Biochemist: The target is a tyrosine-type recombinase/integrase from Gammaproteobacteria.

Target sequence: MDFPIQEVTIDWKRLVAKRPLLLETLDEMPKYLLKPEVLELLEYETKPMHNLILDLMWTTGARISEVLAITPASFQDDGYEFGVILKTLKQGPGRPSKRSLQRSTKRYIPILERDLQKRLHSYLYMGKFRKDERIFPITRQAVSANIDRLIEQVGGEPPFKIGCHTFRHSFAVHLLLHGRPLKFVSQLLGHRSVESTEVYTNVLKFDGAHFLEGVEFH

Starting minibinder sequence: MDAFELFQARYGDASQRITREDFELLKEIAKADDGERKRLKAKLRAQGKDIVVRIFLAYEDELDEFVDQ

Structural biologist: The structures and binding changes here are all computed predictions, not measurements.

Biochemist: Is R17H+L57Y predicted to be bad news for binding?

Structural biologist: No, it's good news, and both mutations stay. In helix 2, R17's salt bridges to target D27 and E28 give way to a histidine that packs and hydrogen-bonds with D27. In helix 5, Y57 lies against target E195 and S196 as leucine does, adding a hydrogen bond to E195. Binder Q16 and Y59 also gain hydrogen bonds, while binder K41 loses its salt bridge to target E195. Neither mutation can be credited alone.

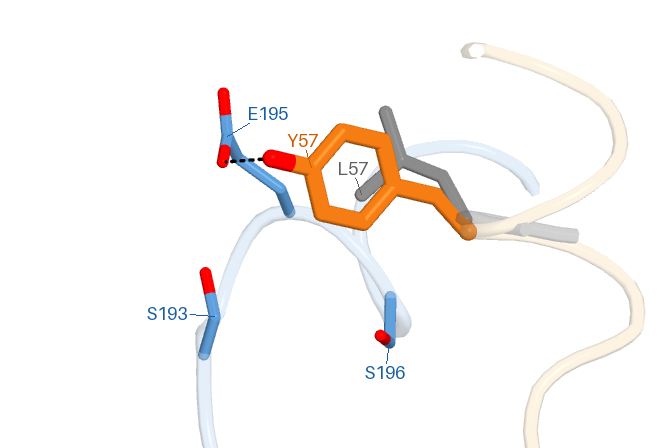
L57Y, with the old side chain gray, the new one orange, and target S193, E195 and S196 blue. Dashes in these pictures mark polar contacts in a single prediction; the discussion ignores those that don't recur across predictions.

Biochemist: Is K38E predicted to improve on the best design so far?

Structural biologist: Yes, and it's carried forward. Neither side chain at this helix 4 position touches the target consistently, so contacts don't explain the gain.

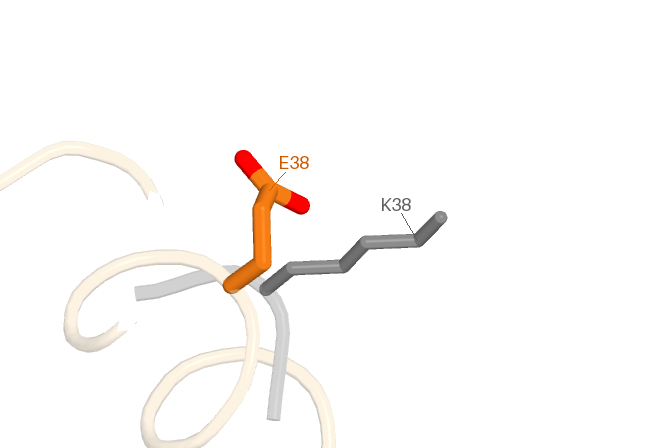
K38E, with no target residue close enough to draw.

Biochemist: Is the G12P mutant expected to bind more tightly?

Structural biologist: Yes, so proline stays. This helix 2 position has no lasting target contact before or after. Proline restricts the backbone far more than glycine, so it may steady the binder's shape.

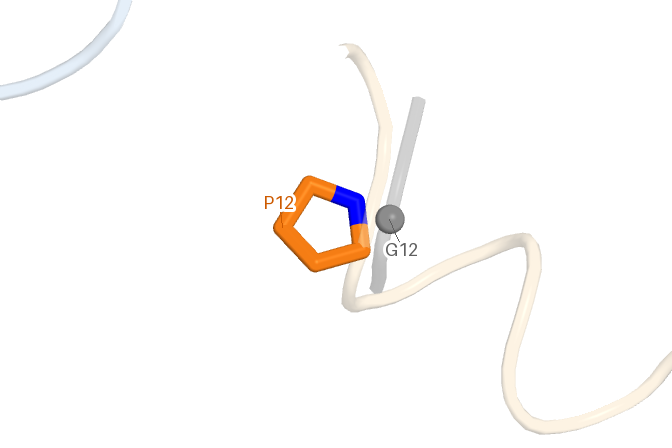
G12P, with no target residue within drawing range.

Biochemist: Is D61E bad news for predicted binding?

Structural biologist: Yes, so aspartate remains. In helix 5, either acid forms salt bridges with target R63 and R168, but the binder shifts on the target. Fitting glutamate's extra methylene against these arginines probably forces a poorer placement.

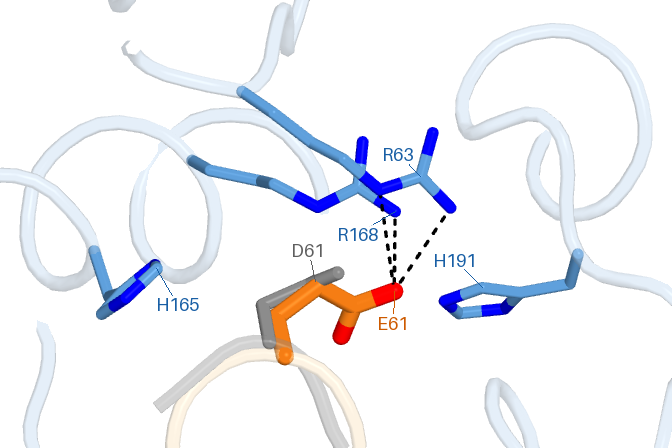
D61E with target R63, H165, R168 and H191.

Biochemist: Does A14E come out as an improvement in the predictions?

Structural biologist: No, it's a large step backward, and is dropped. In helix 2, alanine only grazes target D27. Glutamate gains a salt bridge to target K31, but binder D13 loses its packing against D27. Another negative charge near that target acid may cost more than the bridge repays.

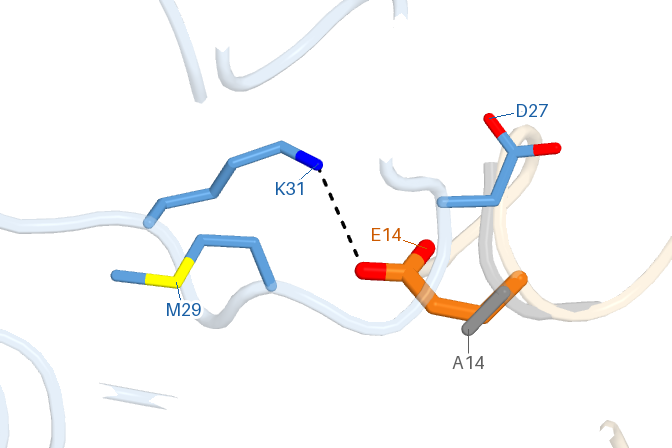
A14E with target D27, M29 and K31.

Biochemist: Does D61E+E62S tighten the modelled binding?

Structural biologist: No, predicted binding is far weaker, and neither is kept. E61 retains the bridges to target R63 and R168. Next door, E62 rests against target H165 and hydrogen-bonds to H169, whereas serine scarcely reaches H165. Since D61E alone does less harm, losing those histidine contacts probably adds to the damage.

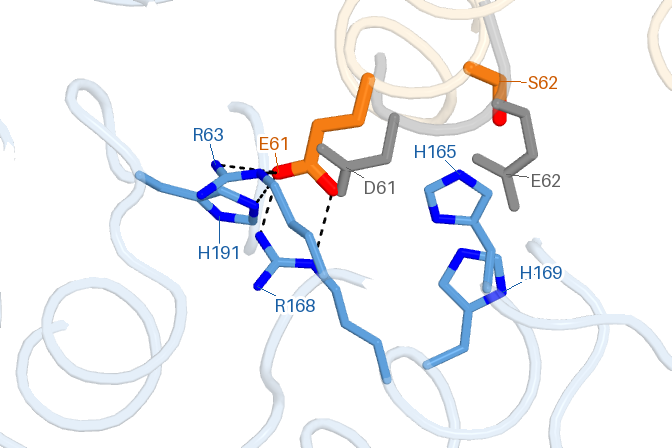
D61E+E62S with target R63, H165, R168, H169 and H191.

Biochemist: Do the predictions make E65D+F66Y bad news?

Structural biologist: No, good news, and both helix 5 mutations go forward. Where E65 just leans on target R140, D65 makes a salt bridge with it and hydrogen-bonds to target H165. Neither ring at binder position 66 holds a target contact, while binder R10 now meets target K161. The shorter acid plausibly fits better, though its effect isn't isolated.

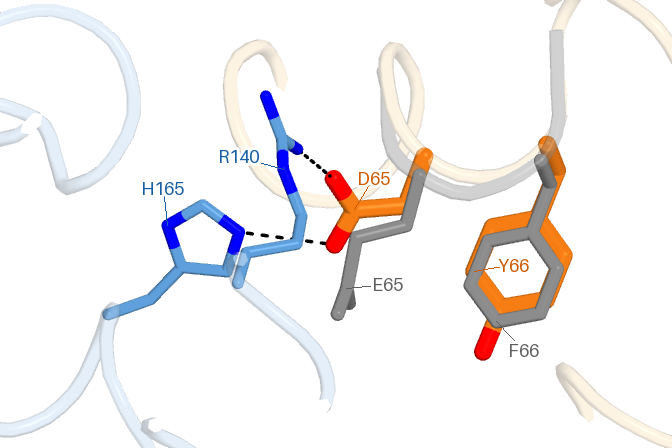
E65D+F66Y with target R140 and H165.

Biochemist: Is R37K a predicted improvement on the best design so far?

Structural biologist: No, they're roughly equal, so arginine stays. In helix 4, R37 lies against target R192 despite their like charges. Lysine loses that packing and sits near target R103 and R192, still positive among positives. Elsewhere, binder I55 picks up contact with target E28.

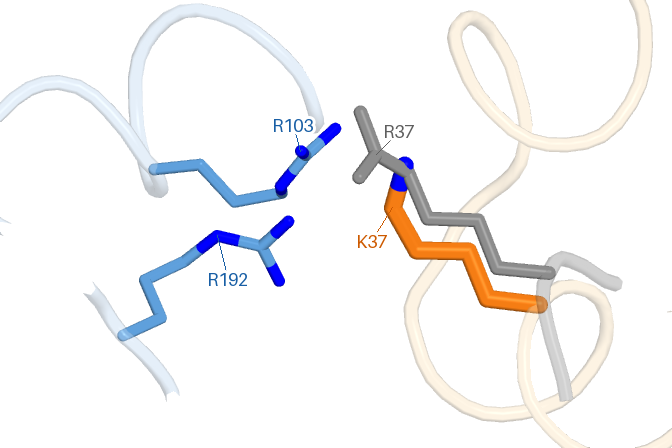
R37K with target R103 and R192.

Biochemist: Is the K41L mutant predicted to bind more tightly?

Structural biologist: Yes, and it becomes the best design so far. Neither residue at this helix 4 site steadily engages the target, but binder R37 gains a hydrogen bond to target S193. Leucine may help indirectly by settling the helix.

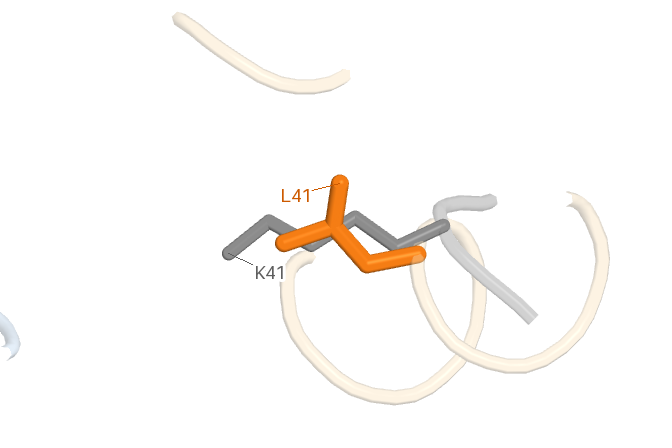
K41L, with no target residue near enough to show.

Biochemist: Is the binder mutation K31R bad news for computed binding?

Structural biologist: No, neither good nor bad, and it isn't kept. The helix 3 lysine brushes target P93 and G94, while arginine finds no regular partner. A new salt bridge from binder D33 to target R99 brings no net benefit.

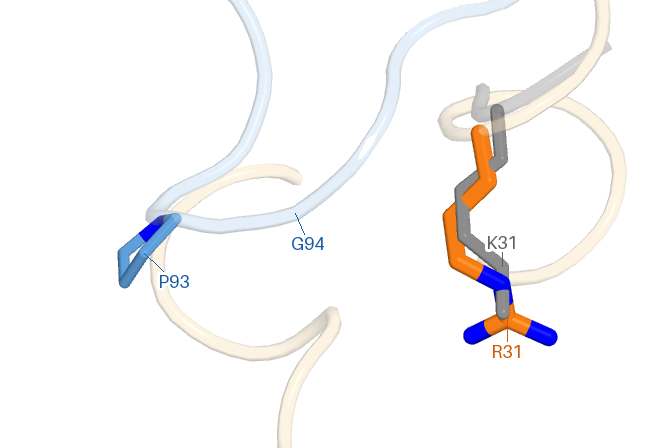
Binder K31R with target P93 and G94.

Biochemist: Is R10E+I55A expected to be an improvement?

Structural biologist: No, a step backward, so both are discarded. In helix 1, position 10 trades packing against target K161 for a salt bridge to target R140. In helix 5, alanine sits against target E28, which isoleucine only skims. New contacts form around binder position 10, but binder D13 and Q16 let go of target D27. That loss may matter, though neither mutation can be blamed alone.

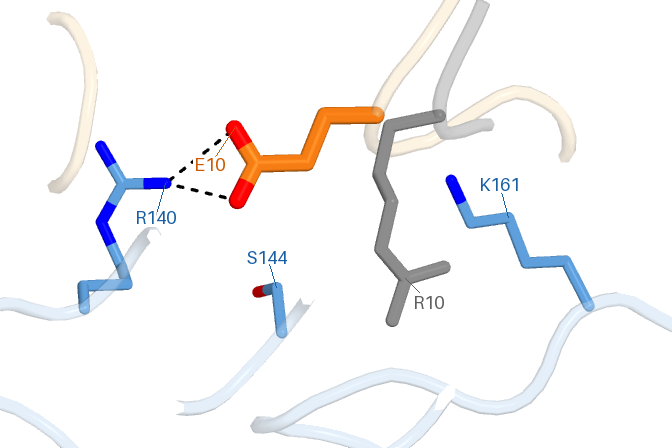
R10E, with the old binder laid onto the new pose, beside target R140, S144 and K161.

Biochemist: Does R54K+D68E give tighter predicted binding?

Structural biologist: No, it's essentially unchanged, and neither is adopted. In helix 5, R54's salt bridge to target E28 becomes simple packing, while loop position 68 has no stable target partner either way. A new bridge from binder D64 to target K90 may compensate.

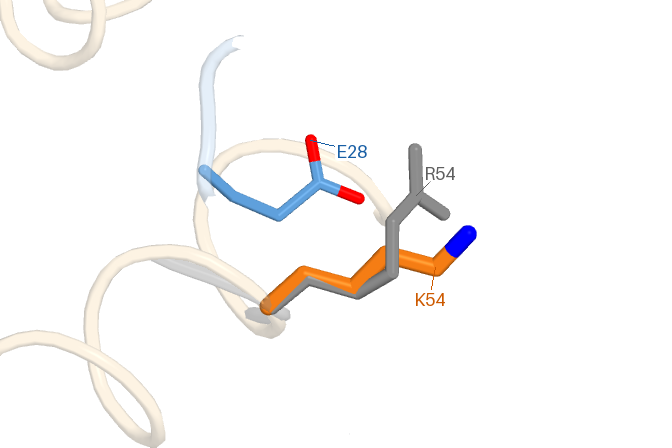
R54K with target E28.

Biochemist: Is Y59L bad news in the predictions?

Structural biologist: Yes, very bad, so tyrosine stays. From helix 5, it rests on target E28 and hydrogen-bonds to the backbone of target M29. Leucine, with neither ring nor hydroxyl, loses all of this, and new contacts from binder Y57 and A58 apparently can't replace it.

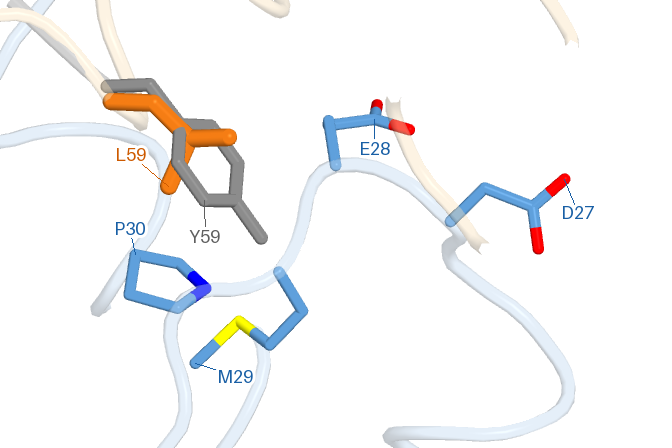
Y59L with target D27, E28, M29 and P30.

Biochemist: Is R37F predicted to improve on the best design so far?

Structural biologist: No, it's a step backward and is left out. Phenylalanine keeps the packing against target R192 and removes the like charge, but cannot hydrogen-bond to target S193. Given lysine's earlier tolerance, this site seems to prefer a long, polar side chain.

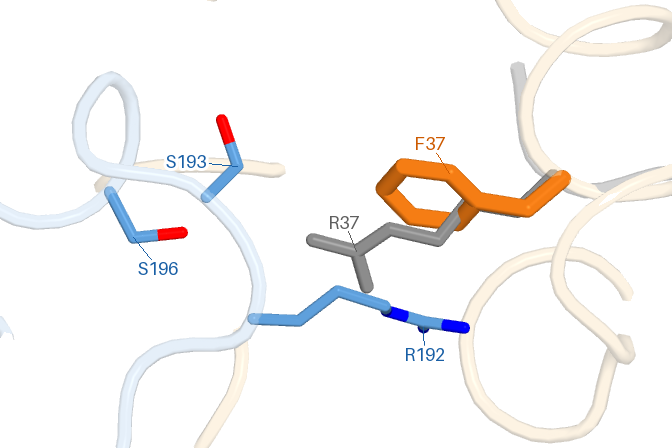
R37F with target R192, S193 and S196.

Biochemist: Is the Y11S mutant modelled as binding more tightly?

Structural biologist: No, predicted binding is much weaker, so Y11 remains. This loop tyrosine only grazes target H165, and serine holds no contact. Binder D61 also loses its packing against target R63, while other contacts appear. That hardly explains so large a drop; perhaps the ring supports the binder's own fold.

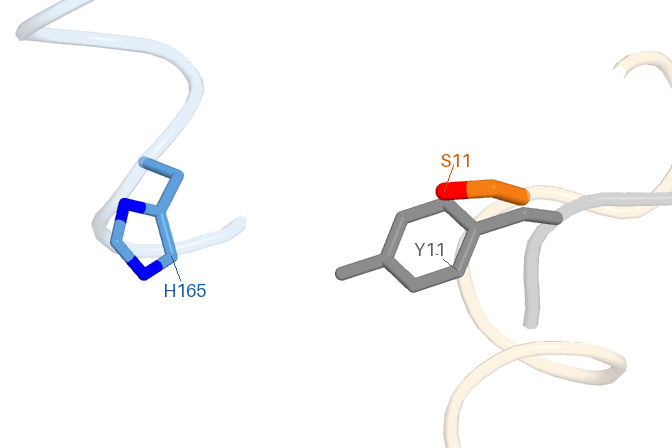
Y11S with target H165.

Biochemist: Is D33G+R54Y expected to be bad news for binding?

Structural biologist: No, neither good nor bad, so it isn't carried forward. Loop residue D33 lightly touches target R95, S97, S100 and R192; glycine brushes only R192. Y54 exchanges the salt bridge to target E28 for packing against E28, M29 and V199, plus a hydrogen bond to V199's backbone. Gains and losses may cancel.

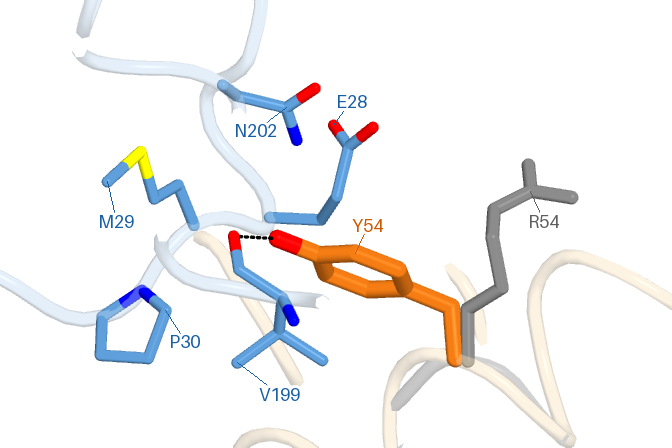
R54Y with target E28, M29, P30, V199 and N202.

Biochemist: Is E36Y a predicted improvement?

Structural biologist: No, it's roughly equal, and glutamate stays. In helix 4, E36 forms a salt bridge with target R95, while tyrosine makes no lasting contact. That bridge therefore seems to contribute little.

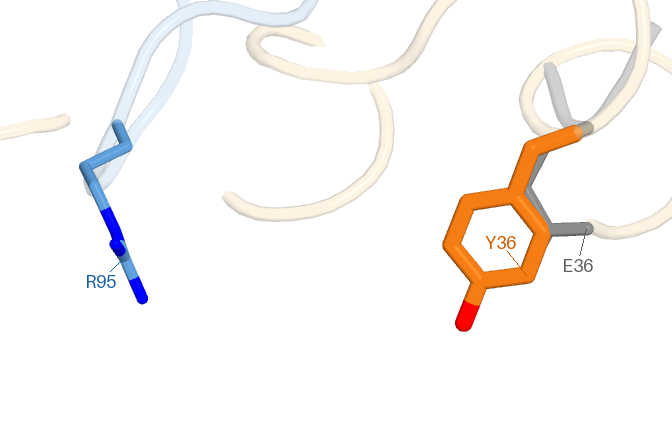
E36Y with target R95.

Biochemist: Which design is best overall?

Structural biologist: The one carrying G12P+R17H+K38E+K41L+L57Y+E65D+F66Y. It is predicted to be far better than the start, and its interface is modelled with confidence.

Final sequence: MDAFELFQARYPDASQHITREDFELLKEIAKADDGERERLLAKLRAQGKDIVVRIFYAYEDELDDYVDQ

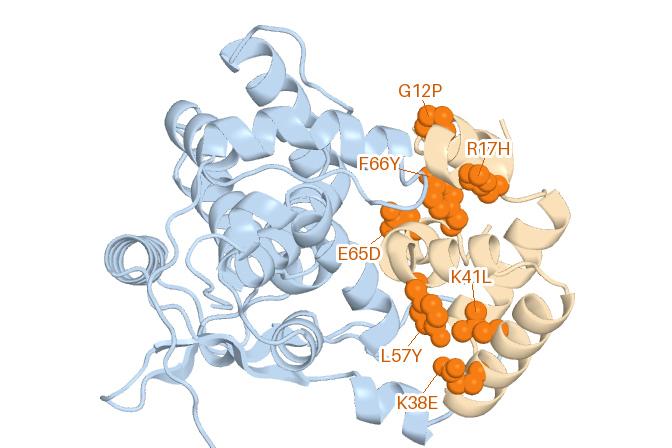
The final complex, with the target pale blue, the binder pale orange, and side chains that differ from the start as orange spheres.

Biochemist: What does this target want from a binder?

Structural biologist: The predictions favor a helix 5 with acids of the right length: aspartate at 61 for target R63 and R168, glutamate at 62 for target H165 and H169, and probably aspartate at 65 for target R140. They strongly favor tyrosine at 59, against target E28 and M29. Binder Y57, beside target E195 and S196, and binder H17, beside target D27, are favored as a pair, and position 37 suits a long, polar side chain near target R192. Binder Y11, P12, E38 and L41 are preferred despite little or no direct contact, while positions 31, 33, 36, 54 and 68 appear tolerant.

The predictions argue against lengthening D61, shrinking E62, removing the tyrosines at 11 and 59, or putting an acid at 14 or phenylalanine at 37. They favor side chains that fit their surroundings over ones that merely add a salt bridge.